Researcher: The target is a pyridoxamine 5'-phosphate oxidase N-terminal domain-containing protein from Actinomycetes.

Target sequence: MRFGASLLRVRRRLYGMGSQVFDDKLLAVISGNSIGVLATIKRDGRPQLSNVQYHFDPRDLAVRVSITEPGVKTRNLRRDPRASILVDVDDGWSYAVAEGTAELTPPAAAPDDDTVEALIVLYRNIVGEHLDWDEYRQAMVTDRRVLLTLPILHVYGLPPGIR

Starting minibinder: SLTVALLPVLAYWYFTDNDPDGDPDDSPERLRRLYDRAVEILKRLLKKNGGDGMSDEEIEEEAKREASEVFEIFLKHRGFPPKAYKELFR

Modelled complex:
Amino acid sequence: MRFGASLLRVRRRLYGMGSQVFDDKLLAVISGNSIGVLATIKRDGRPQLSNVQYHFDPRDLAVRVSITEPGVKTRNLRRDPRASILVDVDDGWSYAVAEGTAELTPPAAAPDDDTVEALIVLYRNIVGEHLDWDEYRQAMVTDRRVLLTLPILHVYGLPPGIR
Amino acid sequence: SLTVALLPVLAYWYFTDNDPDGDPDDSPERLRRLYDRAVEILKRLLKKNGGDGMSDEEIEEEAKREASEVFEIFLKHRGFPPKAYKELFR
């Protein structure tokens, strides 16, 4: 275990989760998968749910997703940045939820801007090398893509093999 | 192979284009956009690697053929019946 209990204890204290640690088994559910359900808050307060592909960054303890500026997820998050992501495993017998306050980049506006560079890093982490990076850069600008970063403030659920 | 390399690309775009205000997951318009991305990626790749003796028409035909093969595999895993997507390859 490279980043052991010391880092998790610090994050527990910083986020005010009482005696509850970031459970290593719950983080493993998030880090071991790439598809989850993102929940955002609509204007009327109702949750909006959608499947997303994400990458979990263990150094930042953050989940990252590519979204589009005109998309509903993005409009919701720019108004109210509270978000959760649910990761389900074992046909619903186990799951993890990460909660946090979303951070959004400006939309991609040029093929070499900072948003596109960050989206390339995300793509490499999820997929690997793109077949044509010039095409990818242009697609990010055309779609007005935004990088969503969700630093984890709270995690809960029922991990595999709980006793 | 290009077919194997394209499958994760299709999965990526399938999930990152998902927006509840937009088309449902199985809408013909969403599937068309995904297919068109695959064709455009393959056309650019063929032009870069296979420009020797291929016309623009031959490049497009080959890109559509390869995209159709990969797209069928991808959609089969998603449970789409052939009727739902065969018109996309026309």
């Amino acid at each position: 275990m490279r980043f052991g209990a010391s880092l998790l204890r610090v994050r527990r204290r910083l986020y005010g989760m009482g005696s509850q640690v970031f459970d290593d088994k719950l983080l493993a559910v998030i880090s071991g998968n790439s598809i989850g359900v993102l929940a955002t808050i609509k204007r009327d307060g109702r949750p909006q749910l959608s499947n997303v592909q994400y990458h979990f960054d263990p150094r930042d303890l953050a989940v990252r997703v590519s979204i589009t500026e005109p998309g509903v997820k993005t409009r919701n998050l720019r108004r109210d940045p509270r978000a959760s992501i649910l990761v389900d495993v074992d046909d619903g017998w186990s799951y993890a939820v990460a909660e946090g306050t979303a951070e959004l980049t400006p939309p991609a506006a040029a093929p070499d801007d900072d948003t596109v560079e960050a989206l390339i890093v995300l793509y490499r982490n999820i997929v690997g090398e793109h077949l044509d990076w010039d095409e990818y850069r242009q697609a990010m600008v055309t779609d007005r893509r935004v990088l969503l970063t969700l630093p984890i403030l709270h995690v809960y659920g029922l991990p595999p093999g709980i006793r | 192979s290009l077919t194997v390399a394209l499958l994760p690309v299709l999965a990526y775009w399938y999930f990152t284009d998902n927006d509840p205000d937009g088309d449902p997951d199985d809408s013909p318009e969403r599937l068309r956009r995904l297919y068109d991305r695959a064709v455009e990626i393959l056309k650019r790749l063929l032009k870069k690697n296979g420009g020797d003796g291929m016309s623009d028409e031959e490049i497009e035909e080959e890109a559509k053929r390869e995209a159709s093969e990969v797209f069928e595999i991808f959609l089969k895993h998603r449970g789409f019946p052939p009727k739902a997507y065969k018109e996309l390859f026309r």

Modeller: All structures and binding outcomes here are predictions from modeled complexes, not measurements.

Researcher: With the starting binder as the template, what do Y12->E and D19->L do?

Modeller: The pair is predicted to bind worse. In the template, Y12 on helix 1 rests against the target's Y123, I126 and V127 and hydrogen-bonds to its Y136. Loop residue D19 hydrogen-bonds to the backbone of target V72. The variant has no reliable placement, but a charge on a greasy patch or the loss of that backbone bond could each be costly.

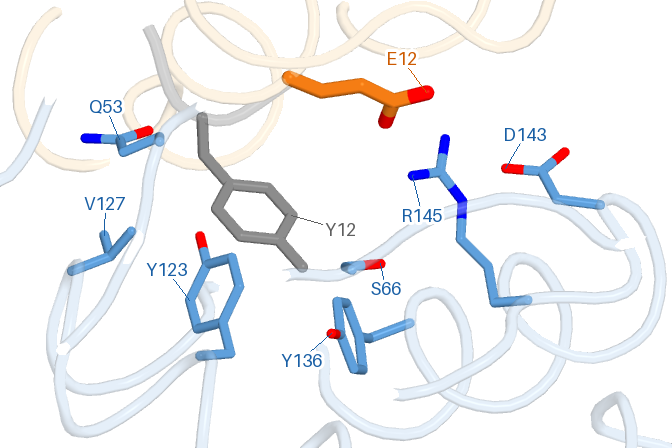
Y12->E overlaid on the template's pose near target Y123, V127 and Y136, with the old side chain gray, the new one orange and target residues blue. These views use one predicted model apiece and draw its polar contacts as dashes; the discussion ignores those that don't recur across predictions.

Researcher: What about F15->A with R37->Q?

Modeller: These are predicted to diminish binding. F15, on helix 1, lies against target I35, N51 and Q53, while R37, on helix 2, forms a salt bridge with target D143. The edits remove a ring and a charge together, and the resulting pose is too uncertain to show which matters.

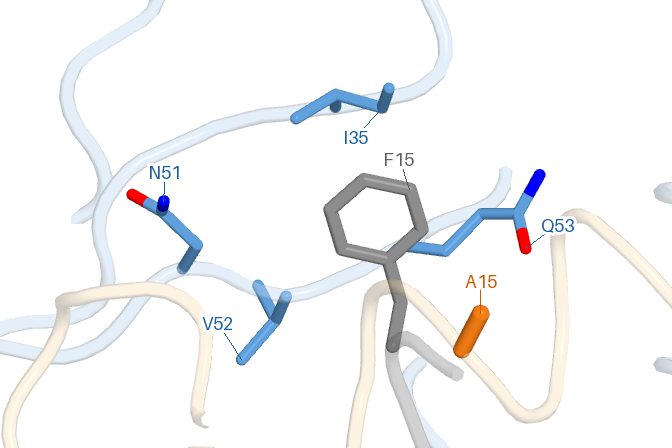
F15->A overlaid on the template's pose, beside target I35, N51 and Q53.

Researcher: Next, D17->S and R44->N?

Modeller: Predicted binding is about the same, so the template stays. D17, on helix 1, pairs with target R145 but sits near the like-charged D143. Serine hydrogen-bonds to R145 instead, perhaps balancing lost attraction with lost repulsion. On helix 2, asparagine gives up R44's salt bridge to target D132 and only grazes D132 and E135.

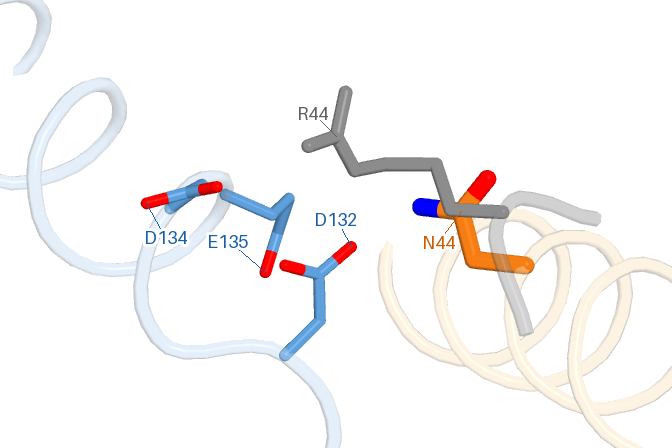
R44->N beside target D132 and E135.

Researcher: And D21->E in the loop?

Modeller: It leaves predicted binding essentially unchanged and is not kept. The longer acid trades contact with target V72 for a salt bridge to the target's K42. A new charge pair need not be a net gain, since both partners must give up water.

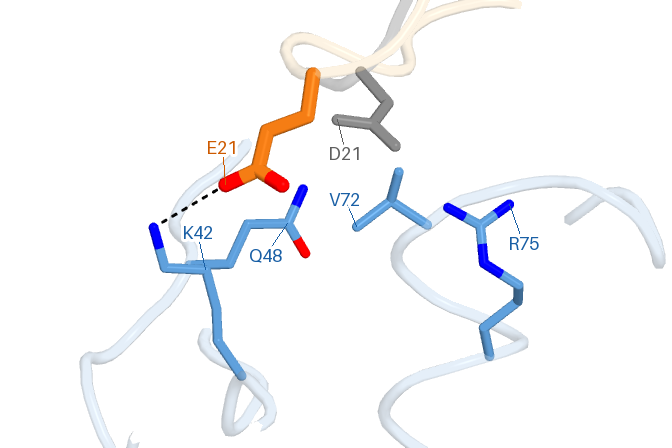
D21->E with target K42 and V72.

Researcher: How does F15->N fare?

Modeller: It is predicted to bind about as well as the template, which stays. Asparagine loses the ring's contacts with target I35 and N51 but hydrogen-bonds to Q53. Elsewhere, binder D21 gains a hydrogen bond to target Q48, and binder Y12 loses its bond to target Y136. Position 15 apparently can do without a ring when polar contacts compensate.

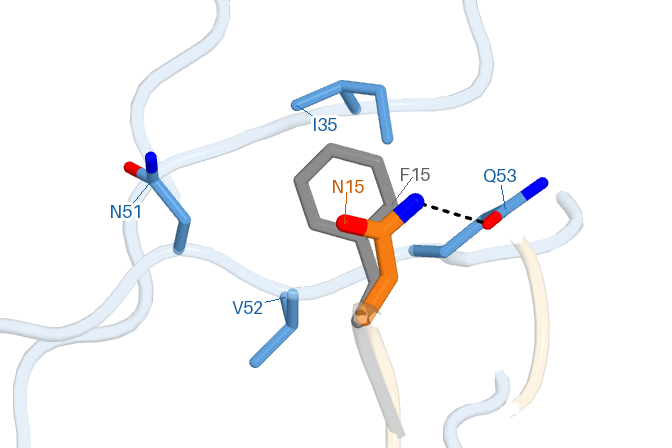
F15->N among target I35, N51 and Q53.

Researcher: Suppose we combine D17->F and D21->K.

Modeller: That design is predicted to bind worse, and it finds no dependable pose. Phenylalanine offers target R145 neither aspartate's salt bridge nor serine's hydrogen bond. Lysine reverses the charge beside target V72, near the positive R75. Either could be responsible.

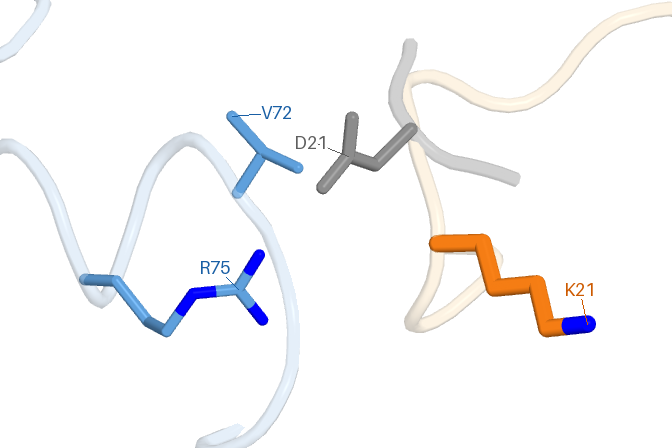
D21->K near target V72 and R75.

Researcher: What does Y12->R do alone?

Modeller: It is predicted to diminish binding. The variant's contacts are uncertain, but a flexible, charged side chain probably suits the target's Y123, I126 and V127 less than a flat ring does.

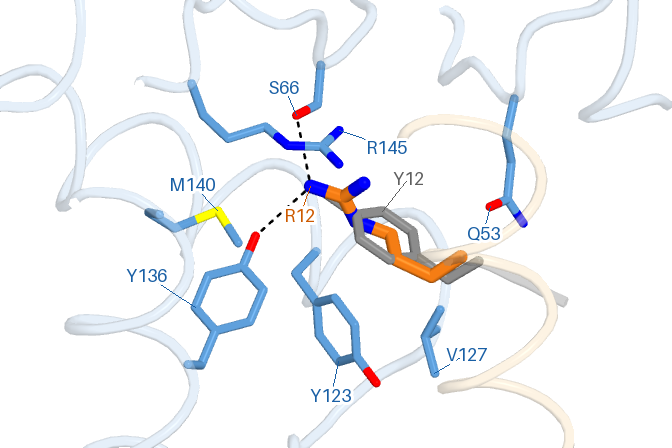
Y12->R near target Y123, V127 and R145.

Researcher: And Y12->F with E40->T?

Modeller: Together they are predicted to boost binding, and this becomes the template. Phenylalanine keeps the contacts with target Y123, I126 and V127 without the hydrogen bond to Y136, so that bond seems dispensable. On helix 2, E40 had no steady partner, while threonine brushes target E135. Removing an acid near an acid may help, but this round cannot divide the credit.

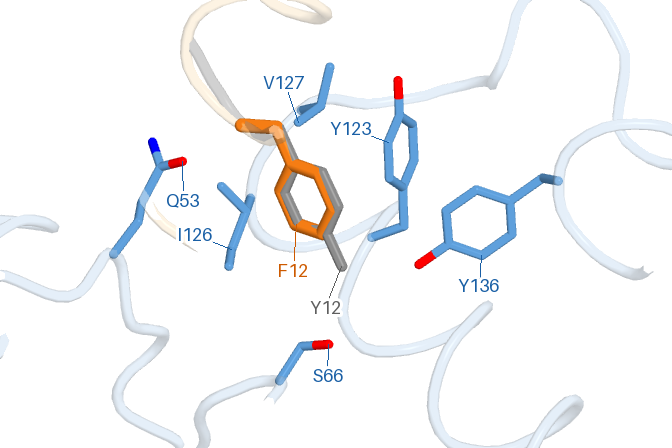
Y12->F with target Y123, I126, V127 and Y136.

Researcher: From there, D17->E and T40->P?

Modeller: The pair is predicted to bind far worse, with no trustworthy pose. Glutamate lengthens the acid poised between target R145 and D143, possibly upsetting their balance. Proline lacks the backbone hydrogen that a helix needs and may distort helix 2 near target E135.

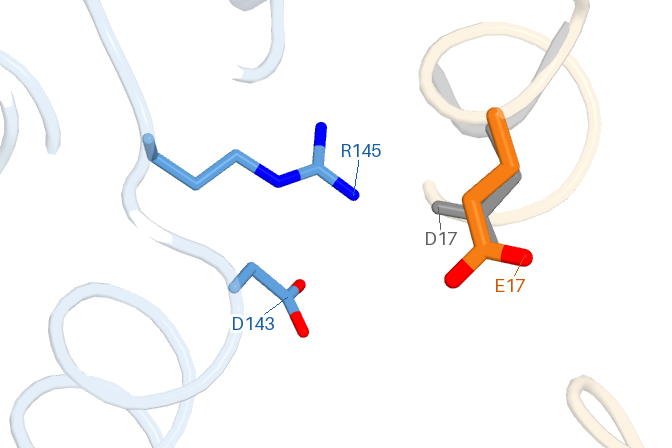
D17->E beside target D143 and R145.

Researcher: What happens with V9->A and R37->K?

Modeller: They are predicted to diminish binding, and the binder's placement becomes unclear. V9, on helix 1, only skims target Y123, V127 and L131, and alanine offers even less surface. Lysine keeps R37's charge but may not reproduce its forked grip on target D143. Neither edit is isolated.

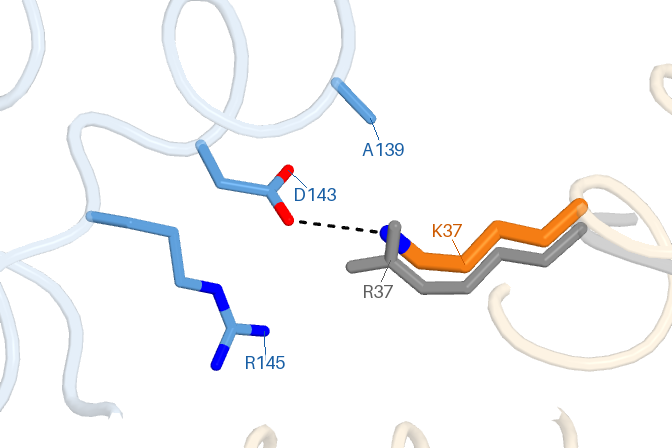
R37->K near target D143 and R145.

Researcher: How about I41->Y?

Modeller: Tyrosine there is predicted to bind worse. I41, on helix 2, nestles against H130 and L131 in a target loop. The larger ring may not fit, though there is no firm pose to confirm that.

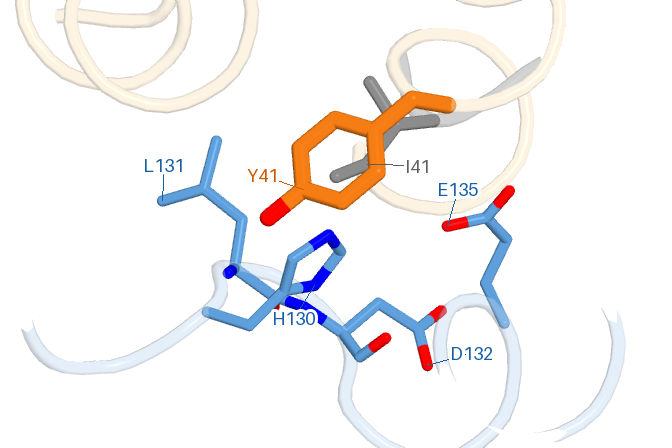
I41->Y overlaid on the template's pose, beside target H130 and L131.

Researcher: And T16->S?

Modeller: This is predicted to bind better and joins the template. On helix 1, serine keeps the backbone hydrogen bond to target R145 and loses threonine's contact with target S66. Dropping a methyl group may relieve crowding, but no new contact explains the gain.

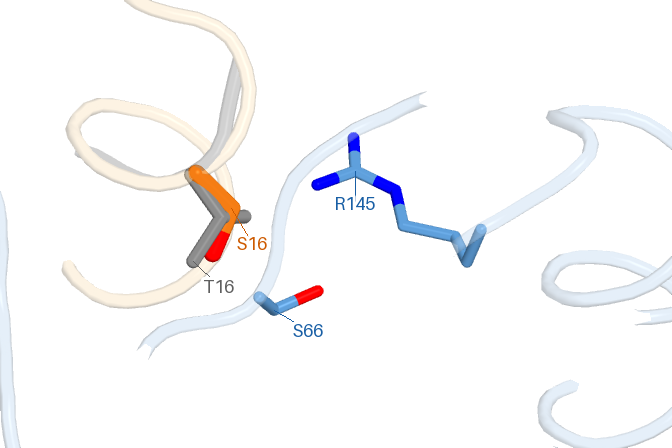
T16->S with target S66 and R145.

Researcher: What does E61->A do?

Modeller: It is predicted to diminish binding. This helix 3 position has no steady contact with the target before or after, so the contacts do not explain the result.

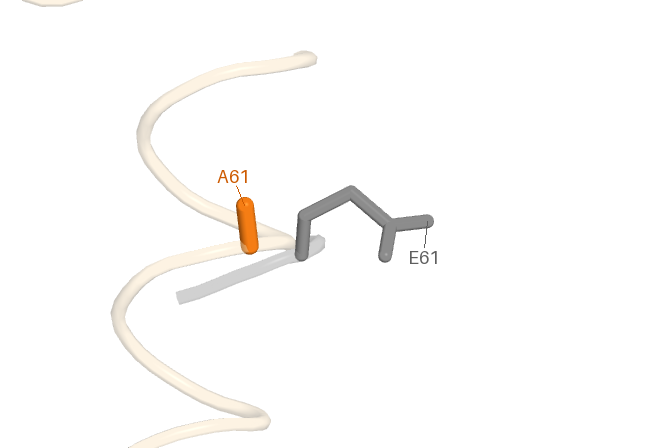
E61->A, with no target residue close enough to draw.

Researcher: Then A5->S with P20->E?

Modeller: That combination is predicted to bind far worse, and it has no settled pose. A5, on helix 1, lightly touches target L131, a greasy neighbor for a hydroxyl. Loop residue P20 sits against target S50, and its backbone hydrogen-bonds to Q48. Replacing the rigid proline may loosen that loop.

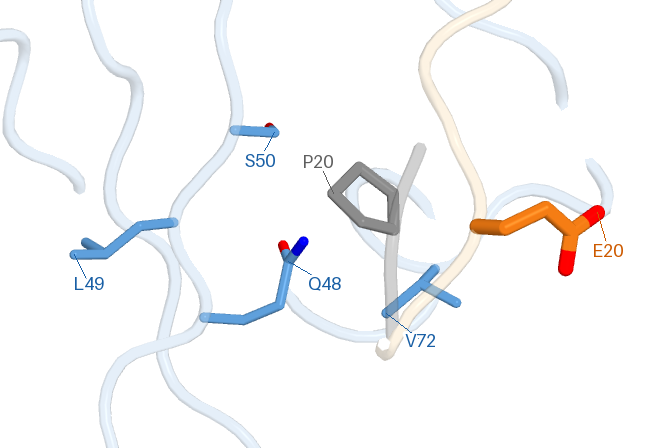
P20->E near target Q48 and S50.

Researcher: How does F12->H compare with the template?

Modeller: It is predicted to bind worse. Histidine still meets target Y123 and V127 and adds a hydrogen bond to Q53, but loses I126. Despite small gains elsewhere, binder D19 and P20 lose their hydrogen bonds to target K73 and Q48. A larger, less polar ring seems to serve this patch better.

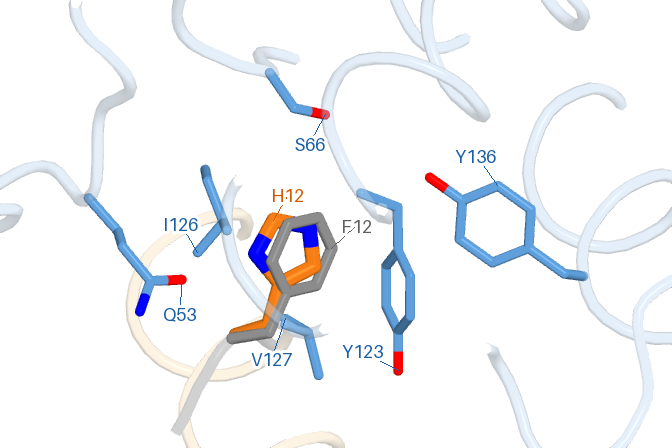
F12->H among target Q53, Y123, I126 and V127.

Researcher: What about P20->E by itself?

Modeller: It is predicted to diminish binding, though less than it does with A5->S. Glutamate touches target Q48 and V72 but loses the S50 contact and the backbone bond to Q48. Binder D19 also loses its bond to Q48, and binder L6 and F15 part from target L131 and V52. That spread is consistent with proline holding the loop in shape.

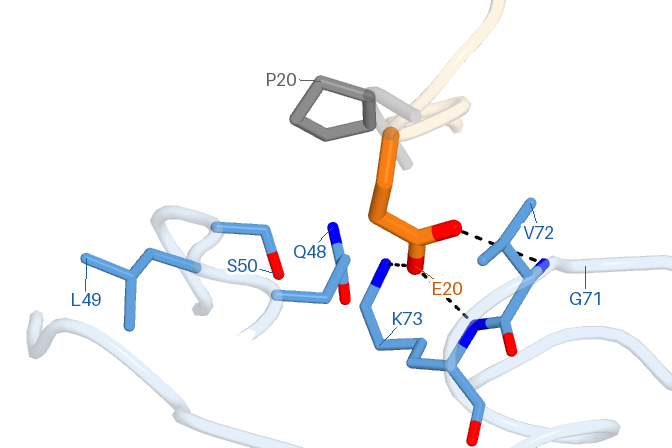
P20->E with target Q48, S50 and V72.

Researcher: And V9->F with A11->R?

Modeller: The pair is predicted to bind far better and becomes the template. Both helix 1 positions had only glancing contacts, V9 with target Y123 and L131, and A11 with target Q53. Now F9 lies against target H130, and R11 against target I35, probably through its hydrocarbon stem. Binder I41 gains target D132, while binder W13 loses target A139. Larger side chains plausibly fill unused space, though neither edit is tested alone.

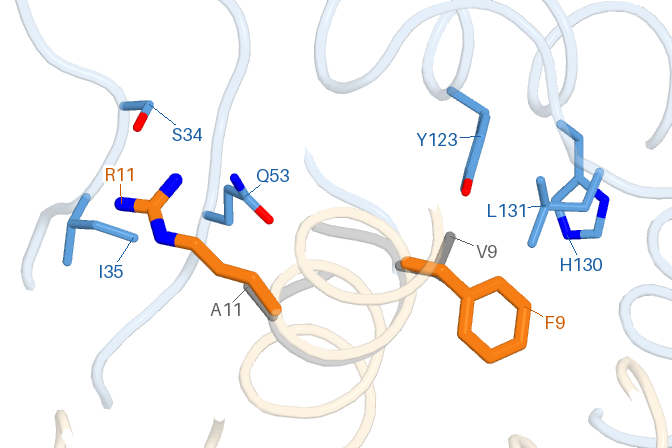
V9->F and A11->R with target I35, Q53, H130 and L131.

Researcher: Which design is best overall?

Modeller: This template, carrying V9->F, A11->R, Y12->F, T16->S and E40->T. It is predicted to bind far better than the start, with a confidently modeled interface.

Final sequence: SLTVALLPFLRFWYFSDNDPDGDPDDSPERLRRLYDRAVTILKRLLKKNGGDGMSDEEIEEEAKREASEVFEIFLKHRGFPPKAYKELFR

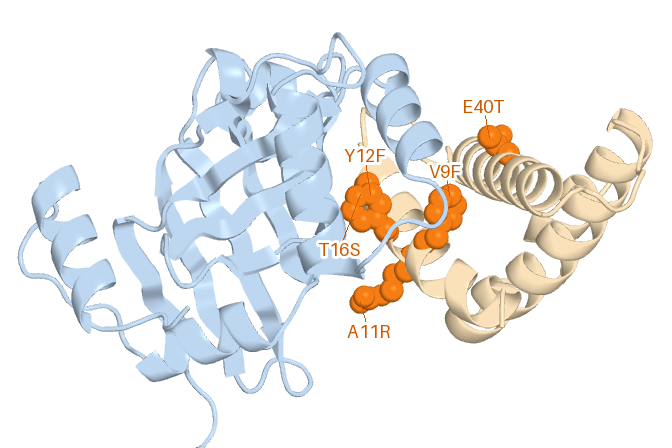
The final complex, with the target pale blue, the binder pale orange and side chains that differ from the start as orange spheres.

Researcher: So what does this target want from a binder?

Modeller: On helix 1, the predictions favor a nonpolar ring at 12 against target Y123, I126 and V127, and a small serine at 16 near target R145. They also favor F9 and R11 together, reaching target H130 and I35. Binder W13, never varied, covers target Y136 and M140, while position 15 accepts phenylalanine or asparagine.

In the binder's loop, they favor proline at 20, with N18 and D19 hydrogen-bonding to the target's backbone at N51, V72 and K73. On helix 2, the favored design has I41 against target L131 and T40 against E135. Its R33 and R37 pair with target D143, and its R44 and K48 with target D132, although R44's bridge appears expendable alongside D17->S.

The predictions argue against arginine or histidine at binder position 12, glutamate at 20, tyrosine at 41 and, for unclear reasons, alanine at 61. Edits that fare poorly only in pairs, such as replacing R37 or putting proline in helix 2, call for caution, but their individual costs are unknown.